Substitutions in a nanobody directed at SH3 domain-binding glutamic acid-rich-like protein 3

The surface that this nanobody covers on SH3 domain-binding glutamic acid-rich-like protein 3 consists mainly of the end of a helix and the loop that follows it. The binder is a VHH of 115 residues, and both chains are numbered sequentially, without an antibody numbering scheme. All structures and binding outcomes described here come from computational prediction, and none has been measured.

Target sequence: MSGLRVYSTSVTGSREIKSQQSEVTRILDGKRIQYQLVDISQDNALRDEMRALAGNPKATPPQIVNGDQYCGDYELFVEAVEQNTLQEFLKLA

Starting nanobody: QLQLVESGGGLVQAGGSMRLSCAASRNVSGYLVGWHRQAPGKQRELVAKILGSFTLQADSVKGRFTISRDNTKNTVYLQMNSLKVEDTAVYYCAAFESPRNDAYWGQGTQVTVSS

Folding the sequences together gives this model.
């Protein structure tokens, strides 16, 4: 079935984007949560997909989705980690 | 202000087809544009949305409805095939530029599917 994806970019001049997407993947890896990393720098269609799923035509990575459902951005992800609601945030339950 | 005007609704027999149009007062190529519907007594629901080359349809209409656009006419379309009585609703076009801005909404067009 469709599963968890993290939209990222391998081509960015933003230290903030680099740091945020690295923190997301580090936390998911550390918790052994499987996900697909989607690199939007490879195709504008992937950027459009990320932005449409996020409901924000100006969205930037990282963005987290599960199937066709939007989970959230970096700030909501960190909030979910801090409040121990990550499973609910990722729509894994 | 961005203005959206829906057209193309009306009465159609079950199994039939209909195309809705959403004419925008200016270019919406940078907007997330969607069709929503509200049946009597129900909450408004997303039917389909488009941004750039990406489109998404709700599960209830997947395979039957197609969203598309013509940027030269500032118009977004909803092609509805294999219509069912449960598709009866007021259909609204919405355009969204940013999560911090309200969406722009049209006034709606009624679609009635008779058995």
């Amino acid at each position: 079935m469709s599963g968890l994806r993290v939209y990222s970019t391998s081509v960015t001049g933003s230290r903030e984007i680099k740091s945020q997407q690295s923190e997301v993947t580090r936390i998911l890896d550390g918790k052994r949560i499987q996900y697909q990393l989607v690199d939007i720098s490879q195709d504008n269609a992937l950027r459009d997909e990320m932005r449409a799923l996020a409901g924000n035509p100006k969205a930037t990575p990282p963005q987290i989705v599960n199937g066709d459902q939007y989970c959230g951005d970096y700030e909501l992800f960190v909030e979910a980690v801090e409040q121990n609601t990550l499973q609910e945030f990722l729509k894994l339950a | 202000q961005l203005q959206l005007v829906e057209s193309g609704g009306g009465l159609v027999q079950a199994g039939g087809s209909m195309r809705l149009s959403c004419a925008a007062s200016r270019n919406v190529s940078g907007y997330l544009v969607g069709w929503h519907r509200q049946a009597p007594g129900k909450q408004r629901e997303l039917v389909a949305k488009i941004l750039g080359s990406f489109t998404l349809q709700a599960d209830s209409v997947k395979g039957r409805f197609t969203i598309s656009r013509d940027n030269t006419k500032n118009t977004v379309y909803l092609q509805m095939n294999s219509l069912k009585v449960e598709d009866t609703a007021v259909y609204y076009c919405a355009a969204f530029e940013s999560p911090r801005n309200d969406a722009y909404w049209g006034q709606g067009t009624q679609v009635t599917v008779s058995s």

In the starting model, binder CDR2 lies against the helix, with K49, L51 and F54 converging on target A52. Binder L32 in CDR1, with F96 and P99 in CDR3, meets the target loop at G55 and N56, while binder L56 and framework K62 reach target D68. Each trial alters the template, meaning the best design so far, and is compared with it. Substitutions are carried forward only when a variant becomes the template.

Trial 1, G30P/G52D/S98R, is predicted to diminish binding greatly. In the template, binder G30 and S98 graze target P57, and binder G52 grazes target D48. The variant cannot be placed reliably. An aspartate beside target D48 may cause charge repulsion, although the other two substitutions could also be responsible.

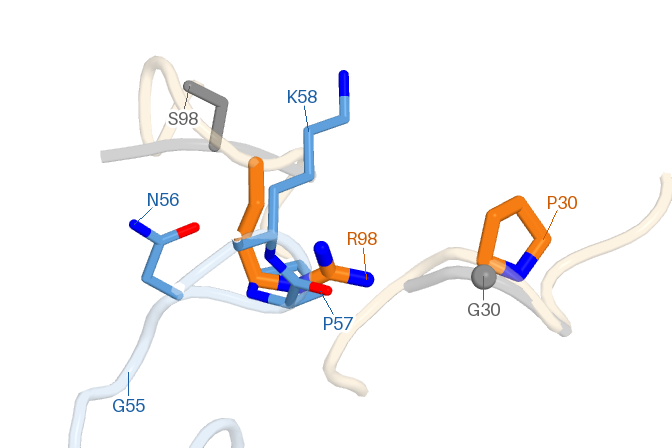
S98R and G30P, overlaid on the template pose near target N56, P57 and K58, with old side chains gray, new ones orange and target residues blue. Throughout, dashed lines are the polar contacts of just the one model drawn; only those that persist from model to model count as bonds in the text.

Trial 2, L56I/F96L/R100N, comes out ahead in the prediction and becomes the template. Binder position 56 leaves target D68 to rest against A52 and L53, plausibly better company for an aliphatic side chain than a carboxylate. Binder position 96 shifts from target G55 to P57, while position 100 has no lasting contact in either form. Binder L51 also gains target D48, and F54 loses target L53. The improvement belongs to the three substitutions together.

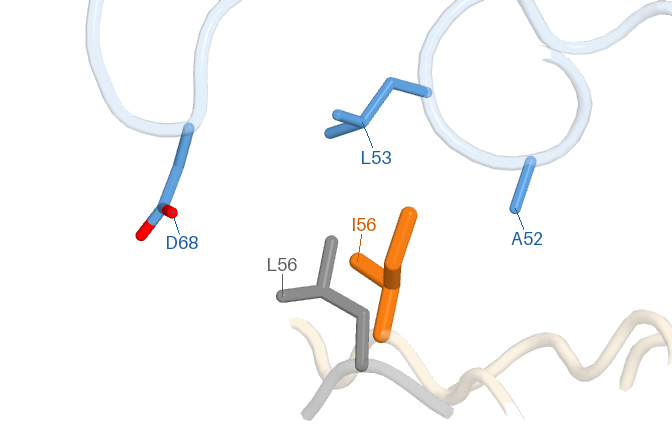
L56I with target A52, L53 and D68.

Trial 3, Y31F/L51A/P99V, scores far below the template. Binder L51 spans target D48, R51, A52 and P57, whereas alanine reaches only A52, so lost packing on the helix is a likely cause. Valine at binder position 99 keeps target N56 but gives up K58, and position 31, previously free of stable contacts, just brushes target P57.

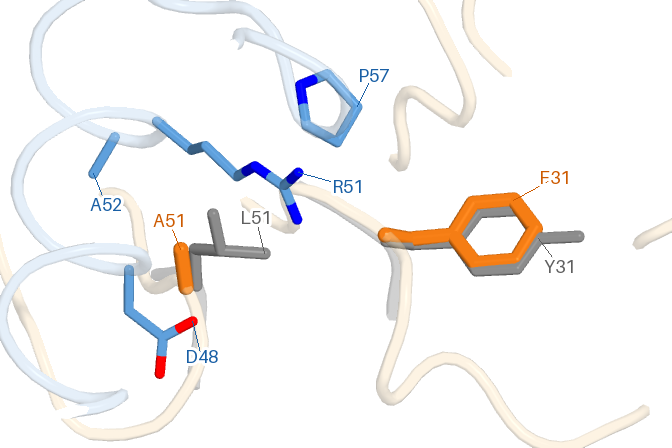
L51A and Y31F with target D48, R51, A52 and P57.

In trial 4, G52S/F54S, the modelled interface deteriorates sharply. Binder S52 forms a hydrogen bond to target D48, which glycine only skims. However, S54 contacts that same aspartate in place of the phenylalanine's partners, target E49 and A52, and binder L51 loses D48. The added polar contact apparently cannot replace an aromatic ring covering the helix.

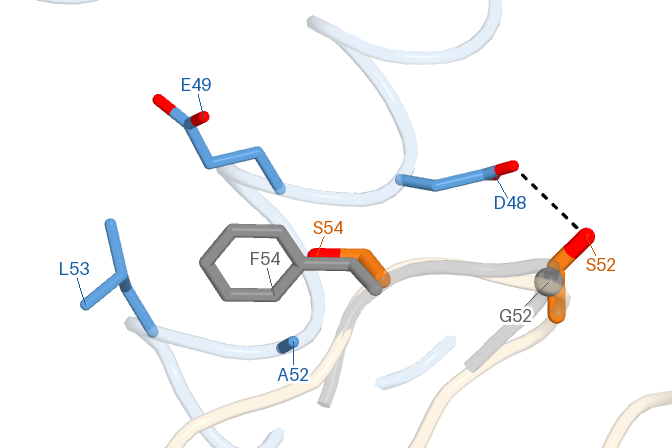
F54S and G52S beside target D48, E49, A52 and L53.

Trial 5, L32S/F54R/I56V, yields a much poorer predicted binder. In the template, these residues cover target G55 and P57 in the loop and E49, A52 and L53 in the helix. No dependable binding geometry emerges for the variant. Making all three side chains smaller or more polar probably removes too much nonpolar surface, even though arginine might seem to complement target E49.

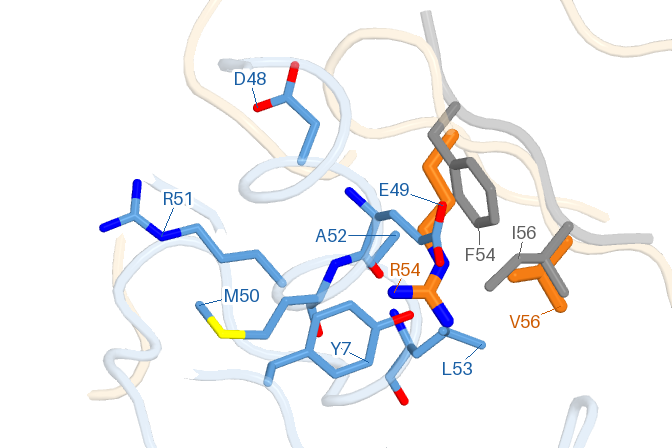
F54R and I56V, overlaid on the template pose near target E49, A52 and L53.

Trial 6, L32G/F54L/L96D, comes out far behind in the prediction, and its position on the target is uncertain. Binder L32 and L96 both touch target P57 in the template. Removing one side chain and charging the other may deprive that proline of hydrophobic partners, while F54L takes the aromatic ring off the helix.

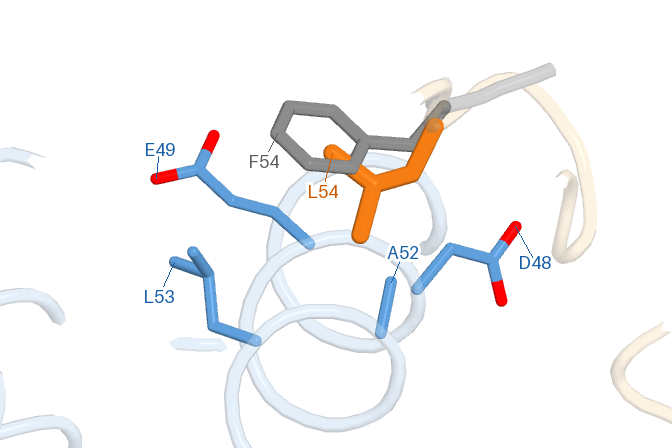
F54L, overlaid on the template pose near target D48, E49, A52 and L53.

Trial 7, L32F/L96I/P99G, scores far below the template. All three original residues face the target loop between G55 and K58. A bulkier ring, altered branching and a more flexible CDR3 could each disturb that fit, but the variant's placement is too doubtful to distinguish these possibilities.

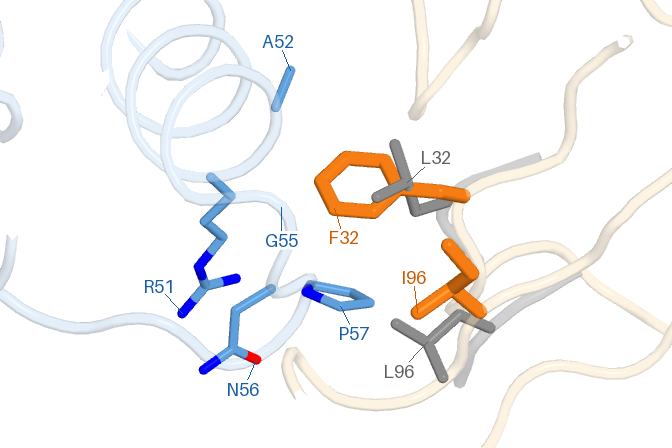
L32F and L96I near target G55, N56 and P57.

Trial 8, L32Y/K49L/G52F, is predicted to diminish binding severely, and gives no trustworthy arrangement of the complex. Leucine cannot supply the hydrogen bond that binder K49 donates to the backbone of target A52. The two new aromatic rings may also crowd the target, near G55 and P57 on one side and D48 on the other.

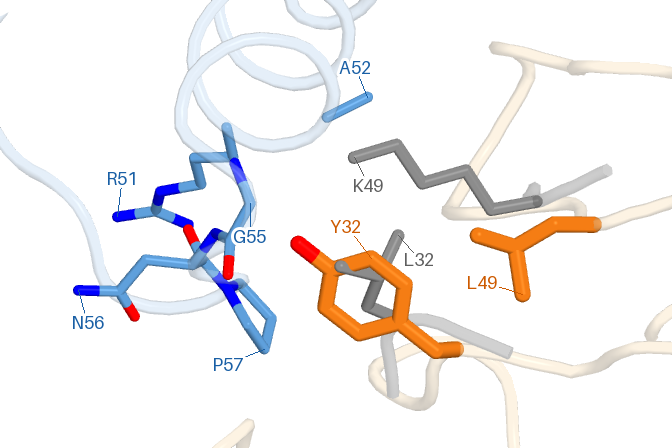
L32Y and K49L near target A52, G55 and P57.

With trial 9, L32I/P99V, the modelled interface improves, and the variant becomes the template. Binder I32 retains target G55 and P57 and adds N56, suggesting that its branched shape follows the loop more closely. Binder V99 holds target N56 without K58, and L51 loses target P57. Because P99V also appears in trial 3, it is unlikely to explain that decline alone.

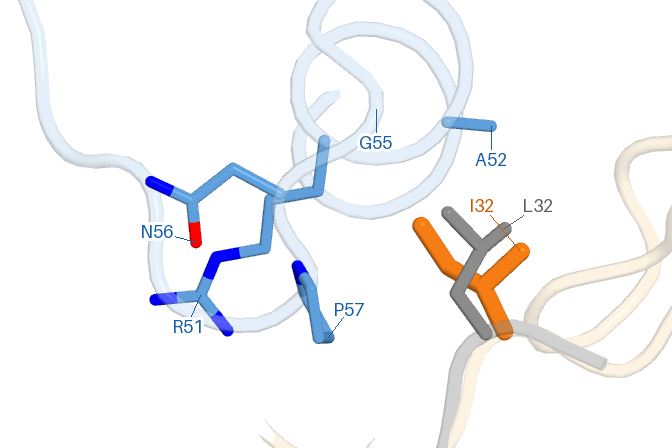
L32I with target G55, N56 and P57.

Trial 10, G30D/Q57Y/D102P, is predicted to boost binding, and all three substitutions enter the template. Binder position 30 only grazes target P57 before and after, and binder positions 57 and 102 make no persistent target contact. The contacts do not explain the gain, though an indirect effect on CDR shape is possible.

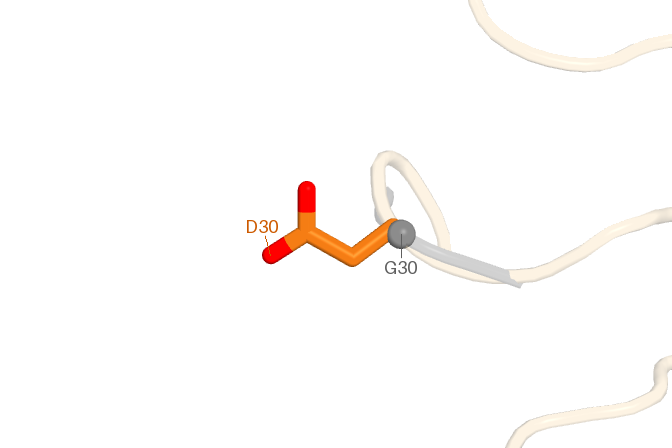
G30D, with no target residue near enough to be drawn.

Trial 11, L51R/F54Q/I56L, produces a far poorer predicted binder. In this template, the three CDR2 residues surround target A52 and together reach target D48, E49, R51 and L53. The variant has no reliable docking position. Two polar replacements probably disrupt this hydrophobic cluster, despite the acidic target residues nearby.

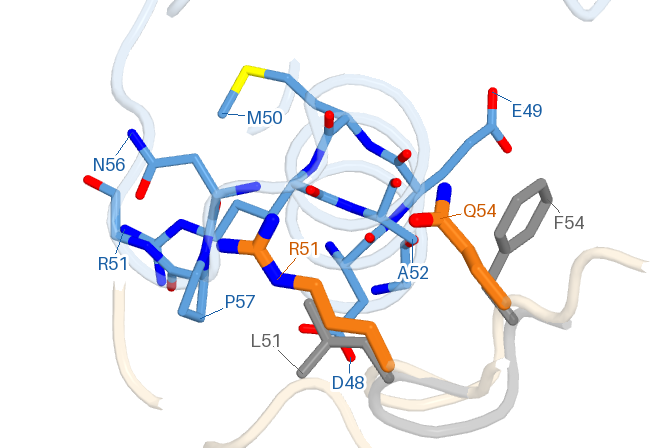
L51R and F54Q, overlaid on the template pose near target D48, E49, R51 and A52.

Trial 12, L51I/L96D/S98M, falls far behind in the prediction, with no convincing placement. In the template, binder L51 lies on the helix, L96 meets target P57, and S98 lightly touches target P57 and K58. A carboxylate beside the nonpolar proline is a plausible liability, but the other substitutions cannot be excluded.

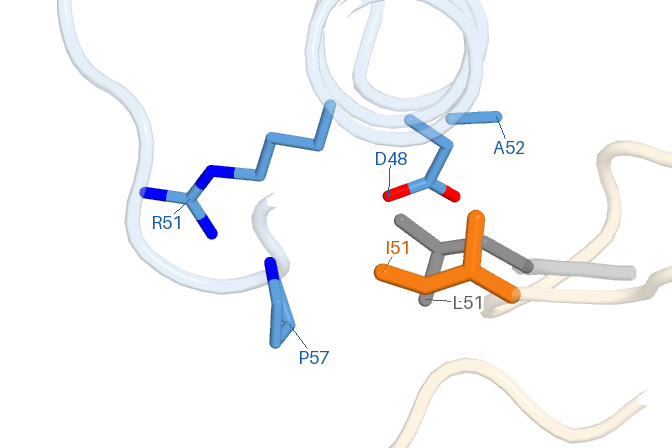
L51I near target D48, R51, A52 and P57.

In trial 13, I32L/L96D, the modelled interface deteriorates markedly. Restoring leucine at binder position 32 exchanges target N56 for A52 while keeping G55 and P57. Binder D96 scarcely reaches target P57, against which L96 rests. The variant partly reverses trial 9 and thins the cover over the proline, and both changes may contribute.

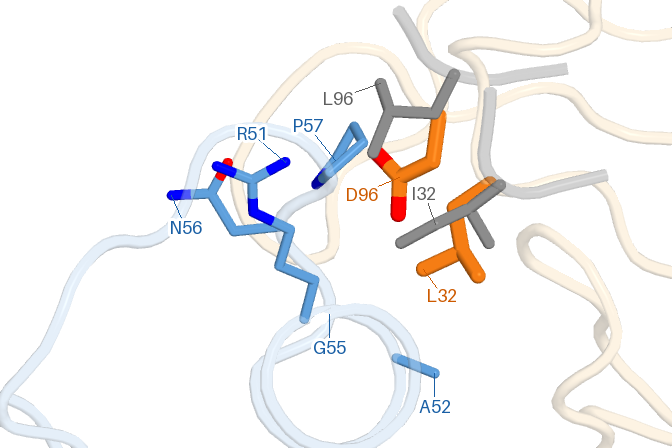
I32L and L96D with target A52, G55, N56 and P57.

Trial 14, I32V/F54Y, scores far below the template. The shorter valine keeps target P57 but loses G55 and N56, while tyrosine trades target L53 for D48. Binder L51 also loses target D48, and L96 loses target P57. That one carbon fewer and one added hydroxyl alter neighbouring contacts suggests a closely fitted interface.

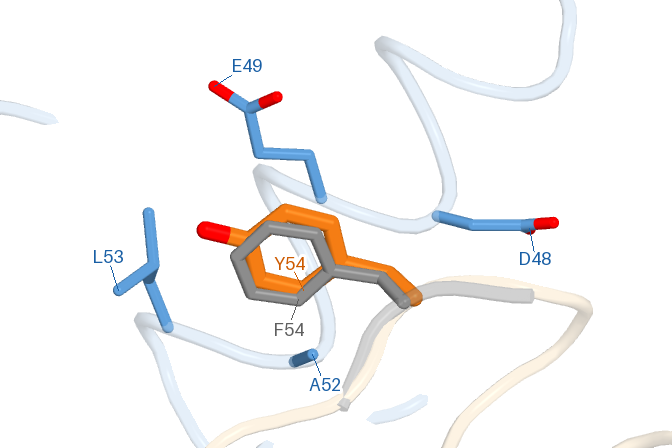
F54Y with target D48, E49, A52 and L53.

Trial 15, K49N/L51H/L96D, is predicted to diminish binding greatly, leaving the complex poorly defined. Asparagine may be too short to reproduce the lysine's hydrogen bond to the backbone of target A52. Histidine and aspartate also introduce polarity where leucines cover the target helix and P57.

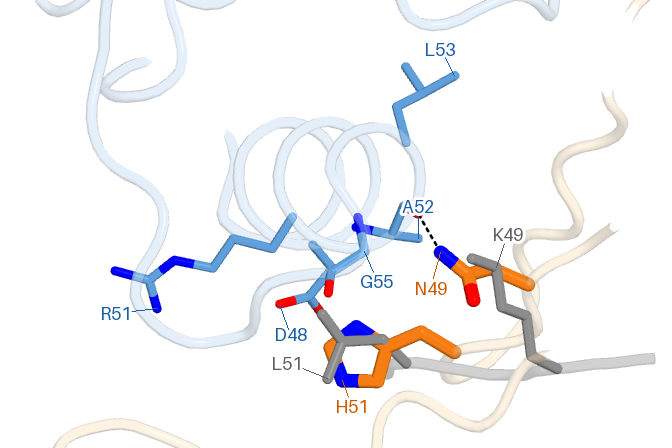
L51H and K49N near target D48, R51, A52 and L53.

Trial 16, I32L/L51A, is a much poorer predicted binder. Leucine at binder position 32 loses target N56, and alanine loses target D48 and R51, keeping only A52. The backbone of binder S53 gains a hydrogen bond to target D48, while F54 loses target L53. As in trial 3, alanine appears too small to cover the helix.

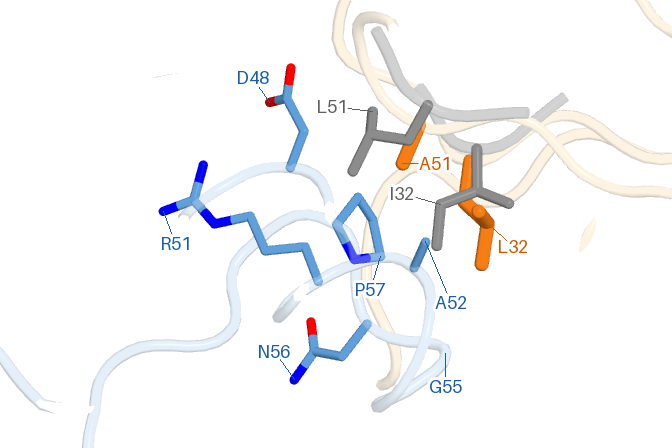
I32L and L51A with target D48, R51, A52, N56 and P57.

Trial 17, K49R/G52S, comes out far behind in the prediction. Arginine preserves the hydrogen bond to the backbone of target A52, and serine both lies against target D48 and hydrogen bonds to it. These contacts do not account for the decline. Arginine's bulk or the loss of glycine's backbone freedom might matter.

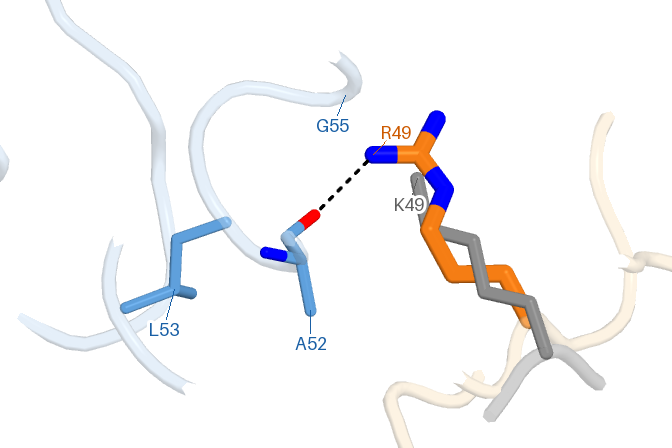
K49R with target A52, L53 and G55.

With trial 18, K49F/V99S, the modelled interface deteriorates substantially. Phenylalanine touches target A52 but cannot hydrogen bond to its backbone. Serine keeps contact with target N56 and adds a hydrogen bond there, and binder S98 settles against target K58. These gains on the loop seem insufficient to offset the loss of lysine, valine or both.

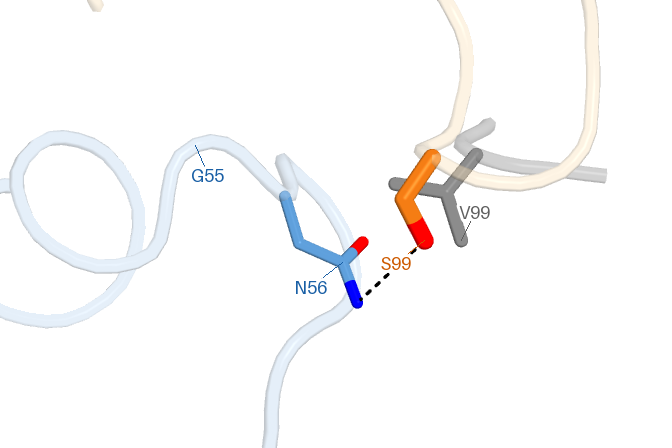
V99S with target G55 and N56.

Trial 19, I56L/L96Q/V99I, scores far below the template. Leucine at binder position 56 leaves target A52 and L53 and returns to D68, reversing the shift of trial 2. Glutamine only skims target G55 and P57, while I99 keeps target N56. Reduced nonpolar packing on both helix and loop is a likely explanation.

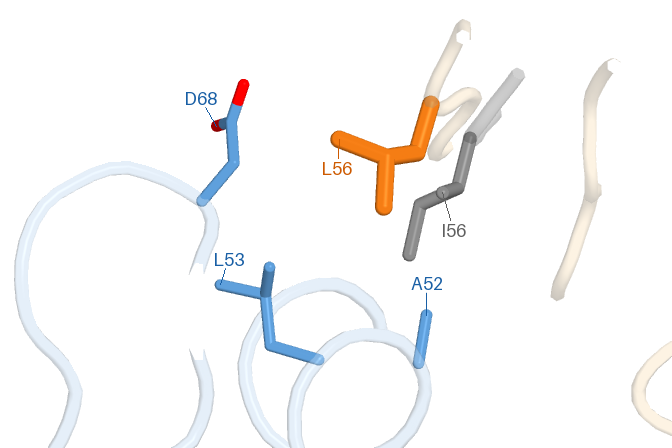
I56L with target A52, L53 and D68.

The best design overall is the template from trial 10, carrying G30D/L32I/L56I/Q57Y/F96L/P99V/R100N/D102P. It is a far better predicted binder than the starting nanobody, and its interface is modelled with confidence.

Final nanobody: QLQLVESGGGLVQAGGSMRLSCAASRNVSDYIVGWHRQAPGKQRELVAKILGSFTIYADSVKGRFTISRDNTKNTVYLQMNSLKVEDTAVYYCAALESVNNPAYWGQGTQVTVSS

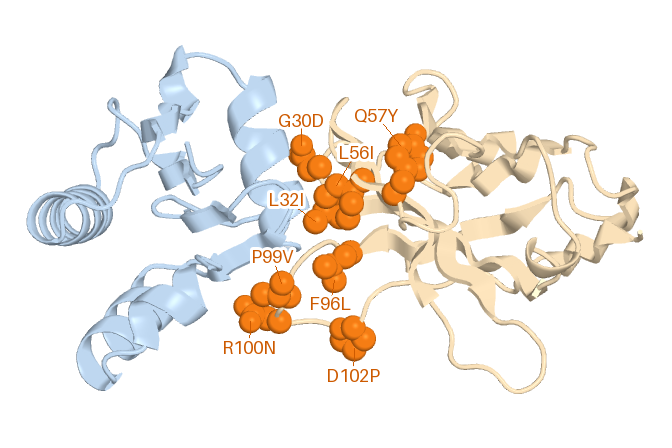
The whole final complex, with the target pale blue, the binder pale orange and side chains that differ from the start as orange spheres.

On this target, the predictions favor closely fitted hydrophobic side chains around A52 and P57. At the helix, they favor leucine at binder position 51 across target D48, R51 and A52, phenylalanine at 54 over target E49, A52 and L53, and isoleucine at 56 against target A52 and L53. Binder K49 adds a hydrogen bond to the backbone of target A52, and binder position 52 remains glycine. At the loop, they favor isoleucine at binder position 32 along target G55, N56 and P57, leucine at 96 on target P57, and valine at 99 on target N56.

Changes to avoid, by the same predictions, are small or polar residues at binder positions 51 and 54, aspartate or glutamine at 96, and replacement of K49 or G52. Extra hydrogen bonds to target D48 or N56 do not rescue the variants that gain them, and even similar aliphatic residues at binder positions 32 and 56 should not be assumed interchangeable. Because every trial combines substitutions, these preferences are inferences from groups of changes.